Fitting a minibinder to the helical face of a primase/polymerase domain

The site posed a problem of mixed chemistry: a binder had to cover exposed hydrophobic side chains on a helical surface while accommodating the charged and polar groups around them. The target was a DNA primase/polymerase bifunctional N-terminal domain-containing protein from unclassified Leptolyngbyaceae, possibly one domain of it.

Target sequence: MICLPSPPRHYVEETDEFLSLFPQRFDFIYADHPQPDCKPNWRTESRYPLSDRQIQQGNSLYGVRFGSTTRYCLLDIDIASHYHPRQDPFAIARIMAALERIGLVSAIACTSSYSGGLHLYLPFANEQRSWQVAIVLSSLLESAGFRLKAGQLEVFPTVALTLPIAFHVCTRLIVYRYRLARIY

Starting 71-residue minibinder: QDKEDAFVLALADLLFGSDNPDDPSEESEEFFRDFVKRNFGSTEEYRRFIDRLSRRFGFSDEQLAFFEKFA

In silico complex, binder last:
């Protein structure tokens, strides 16, 4: 069982907030749901944009890319990470405490149905330059003592914007409500 | 260490305090410029600090020019 809070109390409202994070819908990636212990076979769709309906139905795994600006950042916590709630039930709270120092107090948490990894989506009030976000978040979290490393804790966007962000399936496990306040 | 932490907070104030990511307000830029003057003893010290960040992140010329505005 996930040690985080129960599924969201306001599913419809939080779904709209989640979908509004992704204005860049072209050149999305997708994959069939893989067999157990298999990796997804990712492909790029460039002919039409990813729809809200596709994300909500989840008939495939989907992913989107960061542009030069963004209204959100993403923390990716692998299932085997020392920061995953299964390993450390207080890690998310410590991460959120560090992010509160720069006014990031809202998070939408999603789990991957195929891997069990955790994505924390943190929205901004306004569009921000992606490379500047990358510098601030990486430096802030490292200064707070977090190890930013593949398989432990990854922060997106990156300065170079070289990798797409896959959200494999949003299970709508929203966990940001405890100890959070919105800053404008 | 402490200087990097203070820099990150000041940079966050510059970035997240703006409605337009490409054009921070004059007040925000002046506040950040004052921060640099208070926390770096010289333009050369600031540039060395930015160079360390650039080695870590791989800044483009445009990104370096952004920080040079505050030297």
């Amino acid at each position: 069982m996930i040690c985080l809070p129960s599924p969201p109390r306001h599913y419809v409202e939080e779904t709209d907030e989640f979908l509004s994070l992704f204005p860049q819908r072209f050149d999305f990636i997708y994959a069939d749901h893989p067999q157990p212990d298999c990796k997804p076979n990712w492909r790029t769709e460039s002919r039409y944009p990813l729809s809200d309906r596709q994300i909500q139905q989840g008939n495939s795994l989907y992913g989107v890319r960061f542009g030069s600006t963004t209204r959100y950042c993403l923390l990716d916590i692998d299932i085997a990470s020392h920061y995953h709630p299964r390993q450390d039930p207080f890690a998310i709270a410590r991460i959120m405490a560090a992010l509160e120092r720069i006014g990031l107090v809202s998070a939408i948490a999603c789990t991957s149905s195929y891997s069990g990894g955790l994505h924390l989506y943190l929205p901004f009030a306004n569009e921000q330059r992606s490379w500047q976000v990358a510098i601030v978040l990486s430096s802030l979290l490292e200064s707070a003592g977090f190890r930013l490393k593949a398989g432990q804790l990854e922060v997106f966007p990156t300065v170079a914007l070289t990798l797409p962000i896959a959200f494999h399936v949003c299970t709508r496990l929203i966990v940001y409500r405890y100890r959070l306040a919105r800053i404008y | 260490q402490d200087k990097e932490d203070a820099f990150v907070l000041a940079l966050a104030d510059l970035l997240f305090g703006s409605d337009n990511p490409d054009d921070p307000s004059e007040e925000s830029e002046e506040f950040f410029r004052d921060f640099v003057k208070r926390n770096f003893g010289s333009t050369e010290e600031y540039r060395r600090f930015i160079d360390r960040l650039s080695r870590r992140f791989g800044f483009s010329d445009e990104q370096l020019a952004f920080f040079e505005k505050f030297a």

All structures and effects on binding described here were computed, not measured, and may be mistaken.

At the start, the binder's first helix lay against target residues R101, I102 and a stretch from F124 to S143, and the following loop reached E127 to R129. Its third and fourth helices covered target W131 and I135 and paired with E142. Each round made replacements in the binder's parent sequence, meaning the best design so far, and was judged against it.

Round 1 tried F67H in the fourth helix, and predicted affinity fell. Phenylalanine had rested against target W131 and I135, whereas the histidine variant could not be placed on the target with confidence. A smaller, more polar ring was probably a poor match for these nonpolar neighbours. The parent sequence stayed.

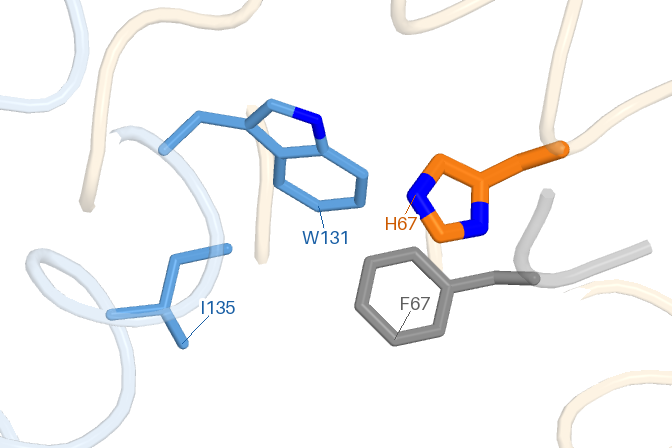
F67H beside target W131 and I135, with the old side chain in gray, the new one in orange and target residues in blue. These views use one predicted model apiece and draw its polar contacts as dashes; the discussion ignores those that don't recur across predictions.

In round 2, F57N in the third helix was predicted to destabilize the complex and was dropped. The ring had spanned target I135, S138 and V159, but asparagine reached only V159. The short amide apparently covered too little of this patch and gained no polar partner in return.

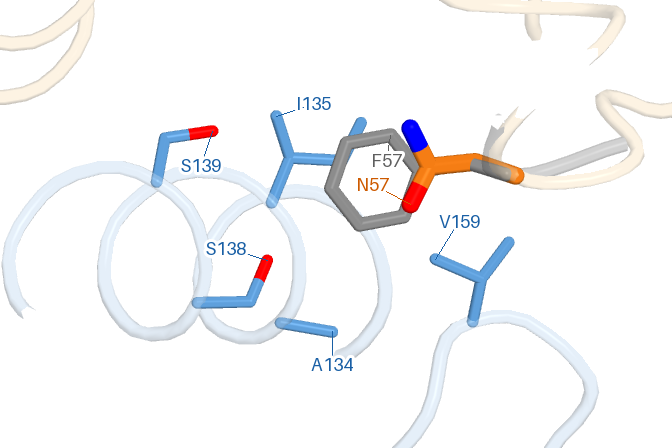
F57N with target A134, I135, S138, S139 and V159.

Round 3 combined V8A in the first helix with F57R, leaving predicted affinity about level. Valine had touched target V136, S139 and L140, and phenylalanine I135, S138 and V159; neither new residue held a consistent contact. The binder also sat in a different pose, so the round said little about either position. Neither replacement was retained.

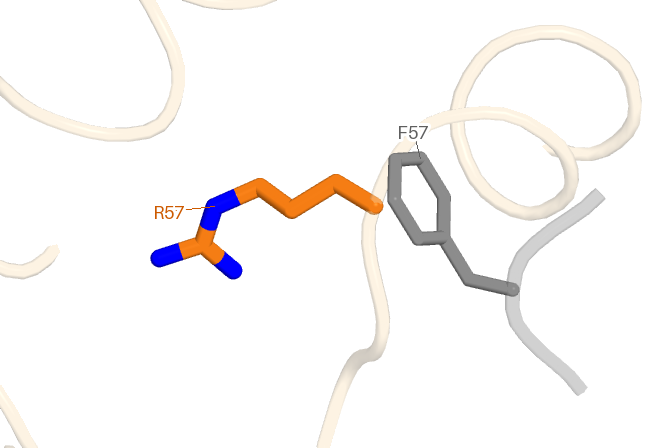
F57R, with the old binder superimposed on the new pose and no target residue near enough to draw.

With L9M in round 4, predicted affinity hardly moved. Leucine in the first helix had leaned on target R101, and the longer, more flexible methionine reached I102 as well. The added contact brought no evident benefit, and leucine remained.

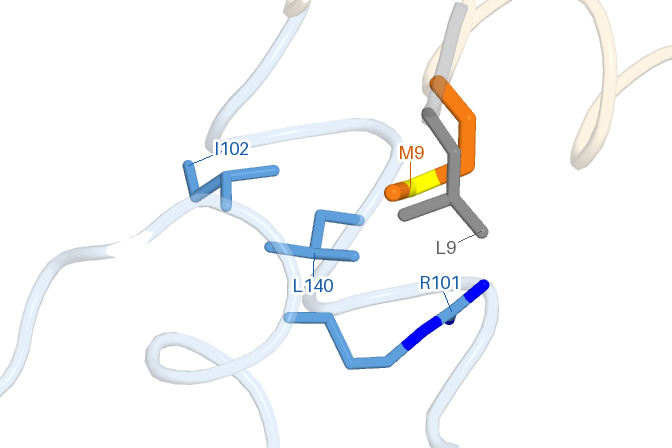
L9M with target R101, I102 and L140.

Round 5 introduced Q63E in the fourth helix, and predicted affinity dropped. Glutamine had lain against target W131; with glutamate, the model gave no reliable binding arrangement. The two are nearly the same shape, which suggested that a negative charge was unwelcome beside the indole ring. Glutamine stayed.

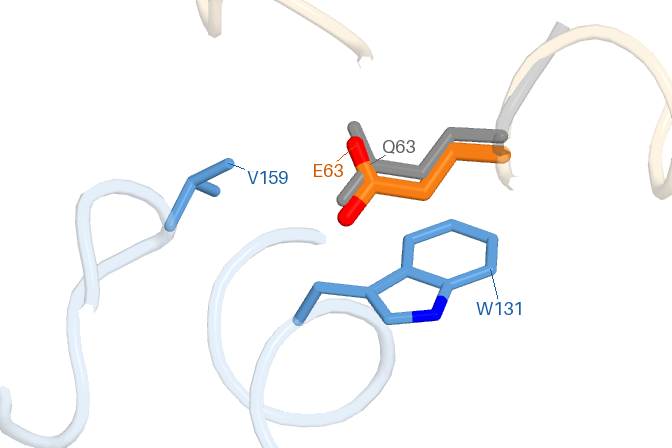
Q63E with target W131 and V159.

Round 6 paired V8A with the loop replacement N20G, and together they were predicted to stabilize the complex. Alanine kept target S139 and L140 but gave up V136. Glycine grazed target E127, where asparagine had made no lasting contact. Binder D5, L11 and P21 gained contacts with target S143, I135 and T69, respectively. A smaller helix residue and a more flexible loop may have let the binder settle differently, but neither could be credited alone. Both entered the parent sequence.

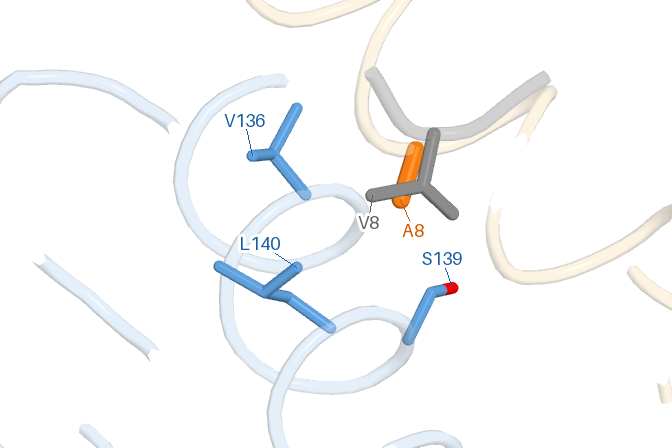
V8A with target V136, S139 and L140.

Predicted affinity rose with F59L, made in round 7 in the loop between the third and fourth helices. Phenylalanine had pressed against target I135, while leucine only brushed I135 and V159. However, binder L53 now reached I135. Removing the bulky ring plausibly let neighbouring side chains fit better around that residue. L59 was carried forward.

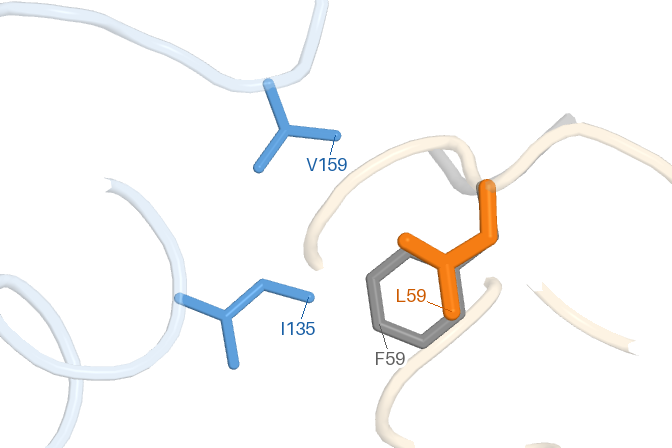
F59L with target I135 and V159.

Round 8 made L15I in the first helix, and predicted affinity rose. Leucine had contacted only target Q132. Isoleucine kept that contact, added V133 and formed a backbone hydrogen bond to Q128, while binder A12 gained target V136. Branching closer to the backbone seemed to seat this end of the helix more snugly without changing its hydrophobic character. I15 joined the parent sequence.

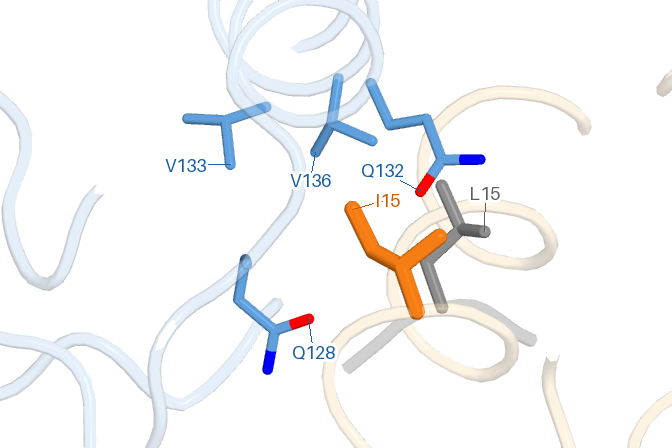
L15I with target Q128, Q132, V133 and V136.

L11I in the first helix and D19E in the following loop, tested together in round 9, were predicted to destabilize the complex. Position 11 kept target V136 but lost I135, and the backbone hydrogen bond from binder I15 to target Q128 disappeared. Position 19 only skimmed target N126 with either acid. The contacts pointed toward a poorer fit at position 11, although the effects were not separated. Both were discarded.

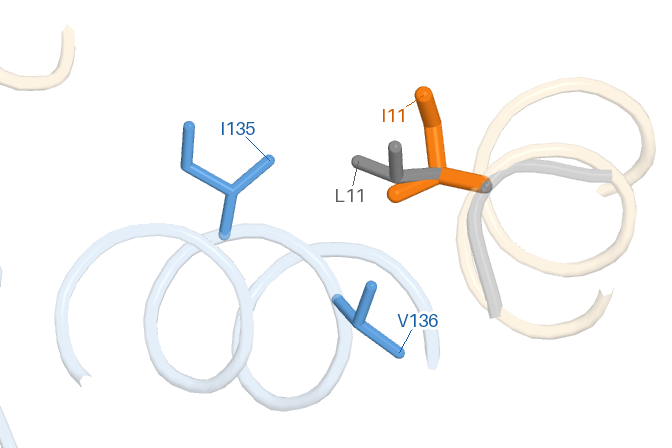
L11I with target I135 and V136.

Round 10 tested F57R alone, with no clear change in predicted affinity. Arginine lost the ring's contacts with target I135 and V159, but lay along S138, hydrogen bonded to it and formed a salt bridge with E142. Binder L59 also made firmer contact with V159. Unlike the short asparagine, arginine apparently reached polar partners that offset the lost packing. F57 remained.

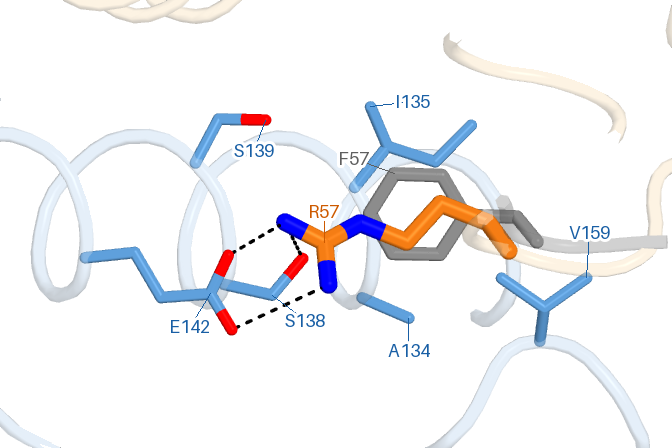
F57R with target I135, S138, E142 and V159.

In round 11, D5E near the start of the first helix was predicted to leave the complex about as stable. Both acids formed a salt bridge with target R101 and touched S143, so the extra length seemed to matter little. A salt bridge between binder D23 and target R129 was lost. The replacement was not adopted.

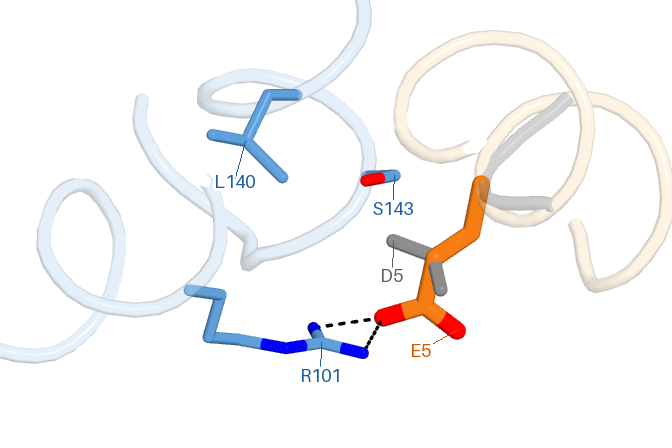
D5E with target R101, L140 and S143.

Round 12 brought together P21R in the loop and L53M in the third helix; predicted affinity held steady. Arginine kept proline's contacts with target T69 and E127 but lost Q128 and a backbone hydrogen bond to R129. Methionine met target I135 as leucine had. Binder S18 and G20 gained backbone hydrogen bonds to the target's E127 to R129 segment, while D23 lost its salt bridge. The loop seemed to have traded comparable interactions, and the parent sequence stood.

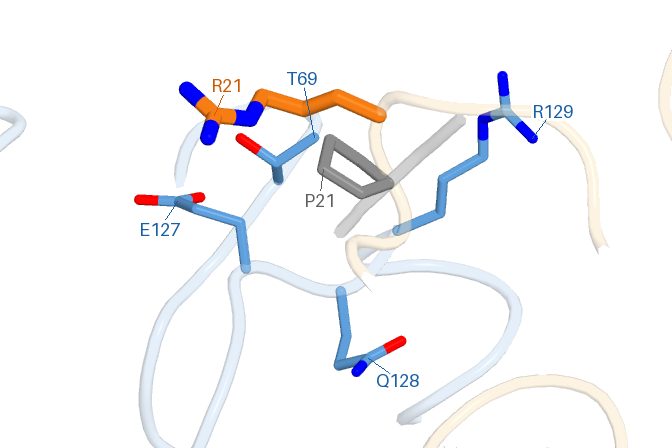
P21R with target T69, E127, Q128 and R129.

F67W, in round 13, was predicted to destabilize the complex. Tryptophan still touched target W131 and I135, and binder L59 gained W131 and V159, but binder L11 and L53 both lost I135. The larger ring may have crowded its neighbours away. With histidine also disfavored, this position appeared sensitive to both size and polarity, and F67 stayed.

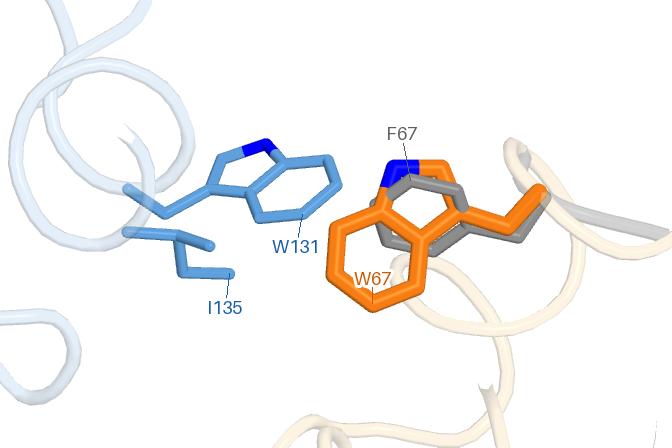
F67W with target W131 and I135.

Round 14 combined I15Q with R56D in the third helix, and predicted affinity fell sharply. Glutamine touched target R129 and Q132 but lost V133 and the backbone hydrogen bond to Q128. Aspartate abandoned arginine's salt bridge with target E142 and would have brought like charges near each other. New contacts from binder F16 and L59 evidently did not compensate. Either replacement could have driven the loss, and neither was kept.

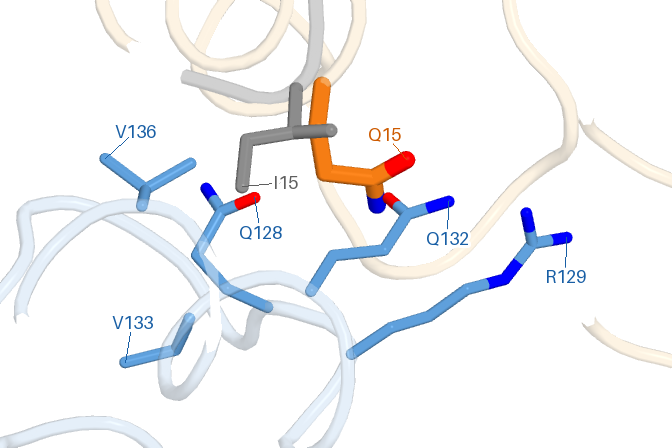
I15Q with target Q128, R129, Q132, V133 and V136.

For A8P and R56Q in round 15, predicted affinity was essentially unchanged. Proline touched target S139 and L140 as alanine had, though binder D5 lost R101 and S143 and A12 lost V136, perhaps because proline disturbed the helix. Glutamine replaced the salt bridge to target E142 with a hydrogen bond, suggesting that a neutral donor could serve there. The pair was not carried forward.

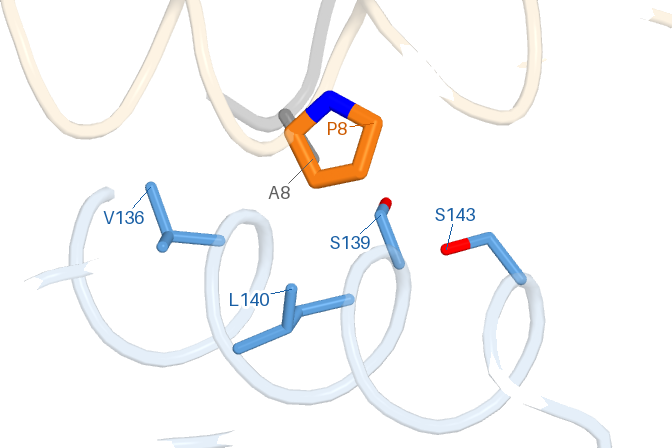
A8P with target V136, S139, L140 and S143.

The best design overall came from round 8 and carried V8A, L15I, N20G and F59L. Its predicted affinity was far above that of the starting design, and its interface was modelled with confidence.

Final sequence: QDKEDAFALALADLIFGSDGPDDPSEESEEFFRDFVKRNFGSTEEYRRFIDRLSRRFGLSDEQLAFFEKFA

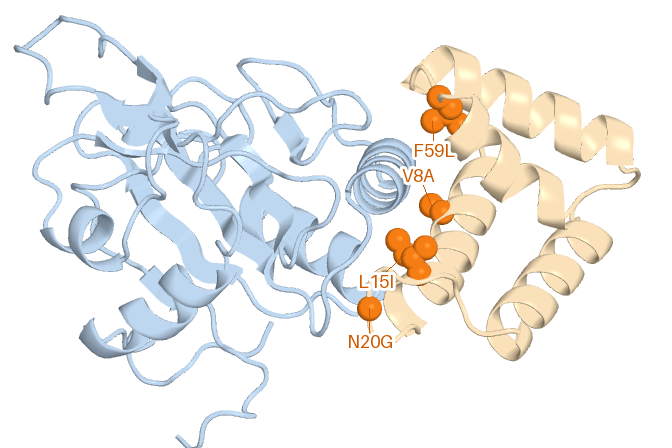
The final complex, with the target in pale blue, the binder in pale orange and side chains that differ from the start as orange spheres.

Taken together, the predictions favored closely fitted hydrophobic cover of target W131, I135 and V136, supplied by binder L11, A12, L53, F57, L59, F66 and F67. They preferred phenylalanine at 67, leucine over phenylalanine at 59, a neutral glutamine at 63 and isoleucine at 15 against target Q132 and V133. Binder F16 covered target F124 and Q128, and a small residue at 8 was favored in combination with glycine at 20. Around the edge, the best models had an acid at 5 facing target R101 and a positive charge or hydrogen bond donor at 56 facing E142, while position 57 accepted phenylalanine or a long arginine. The predictions argued against histidine or tryptophan at 67, asparagine at 57 and glutamate at 63, and against the pairs L11I with D19E and, above all, I15Q with R56D.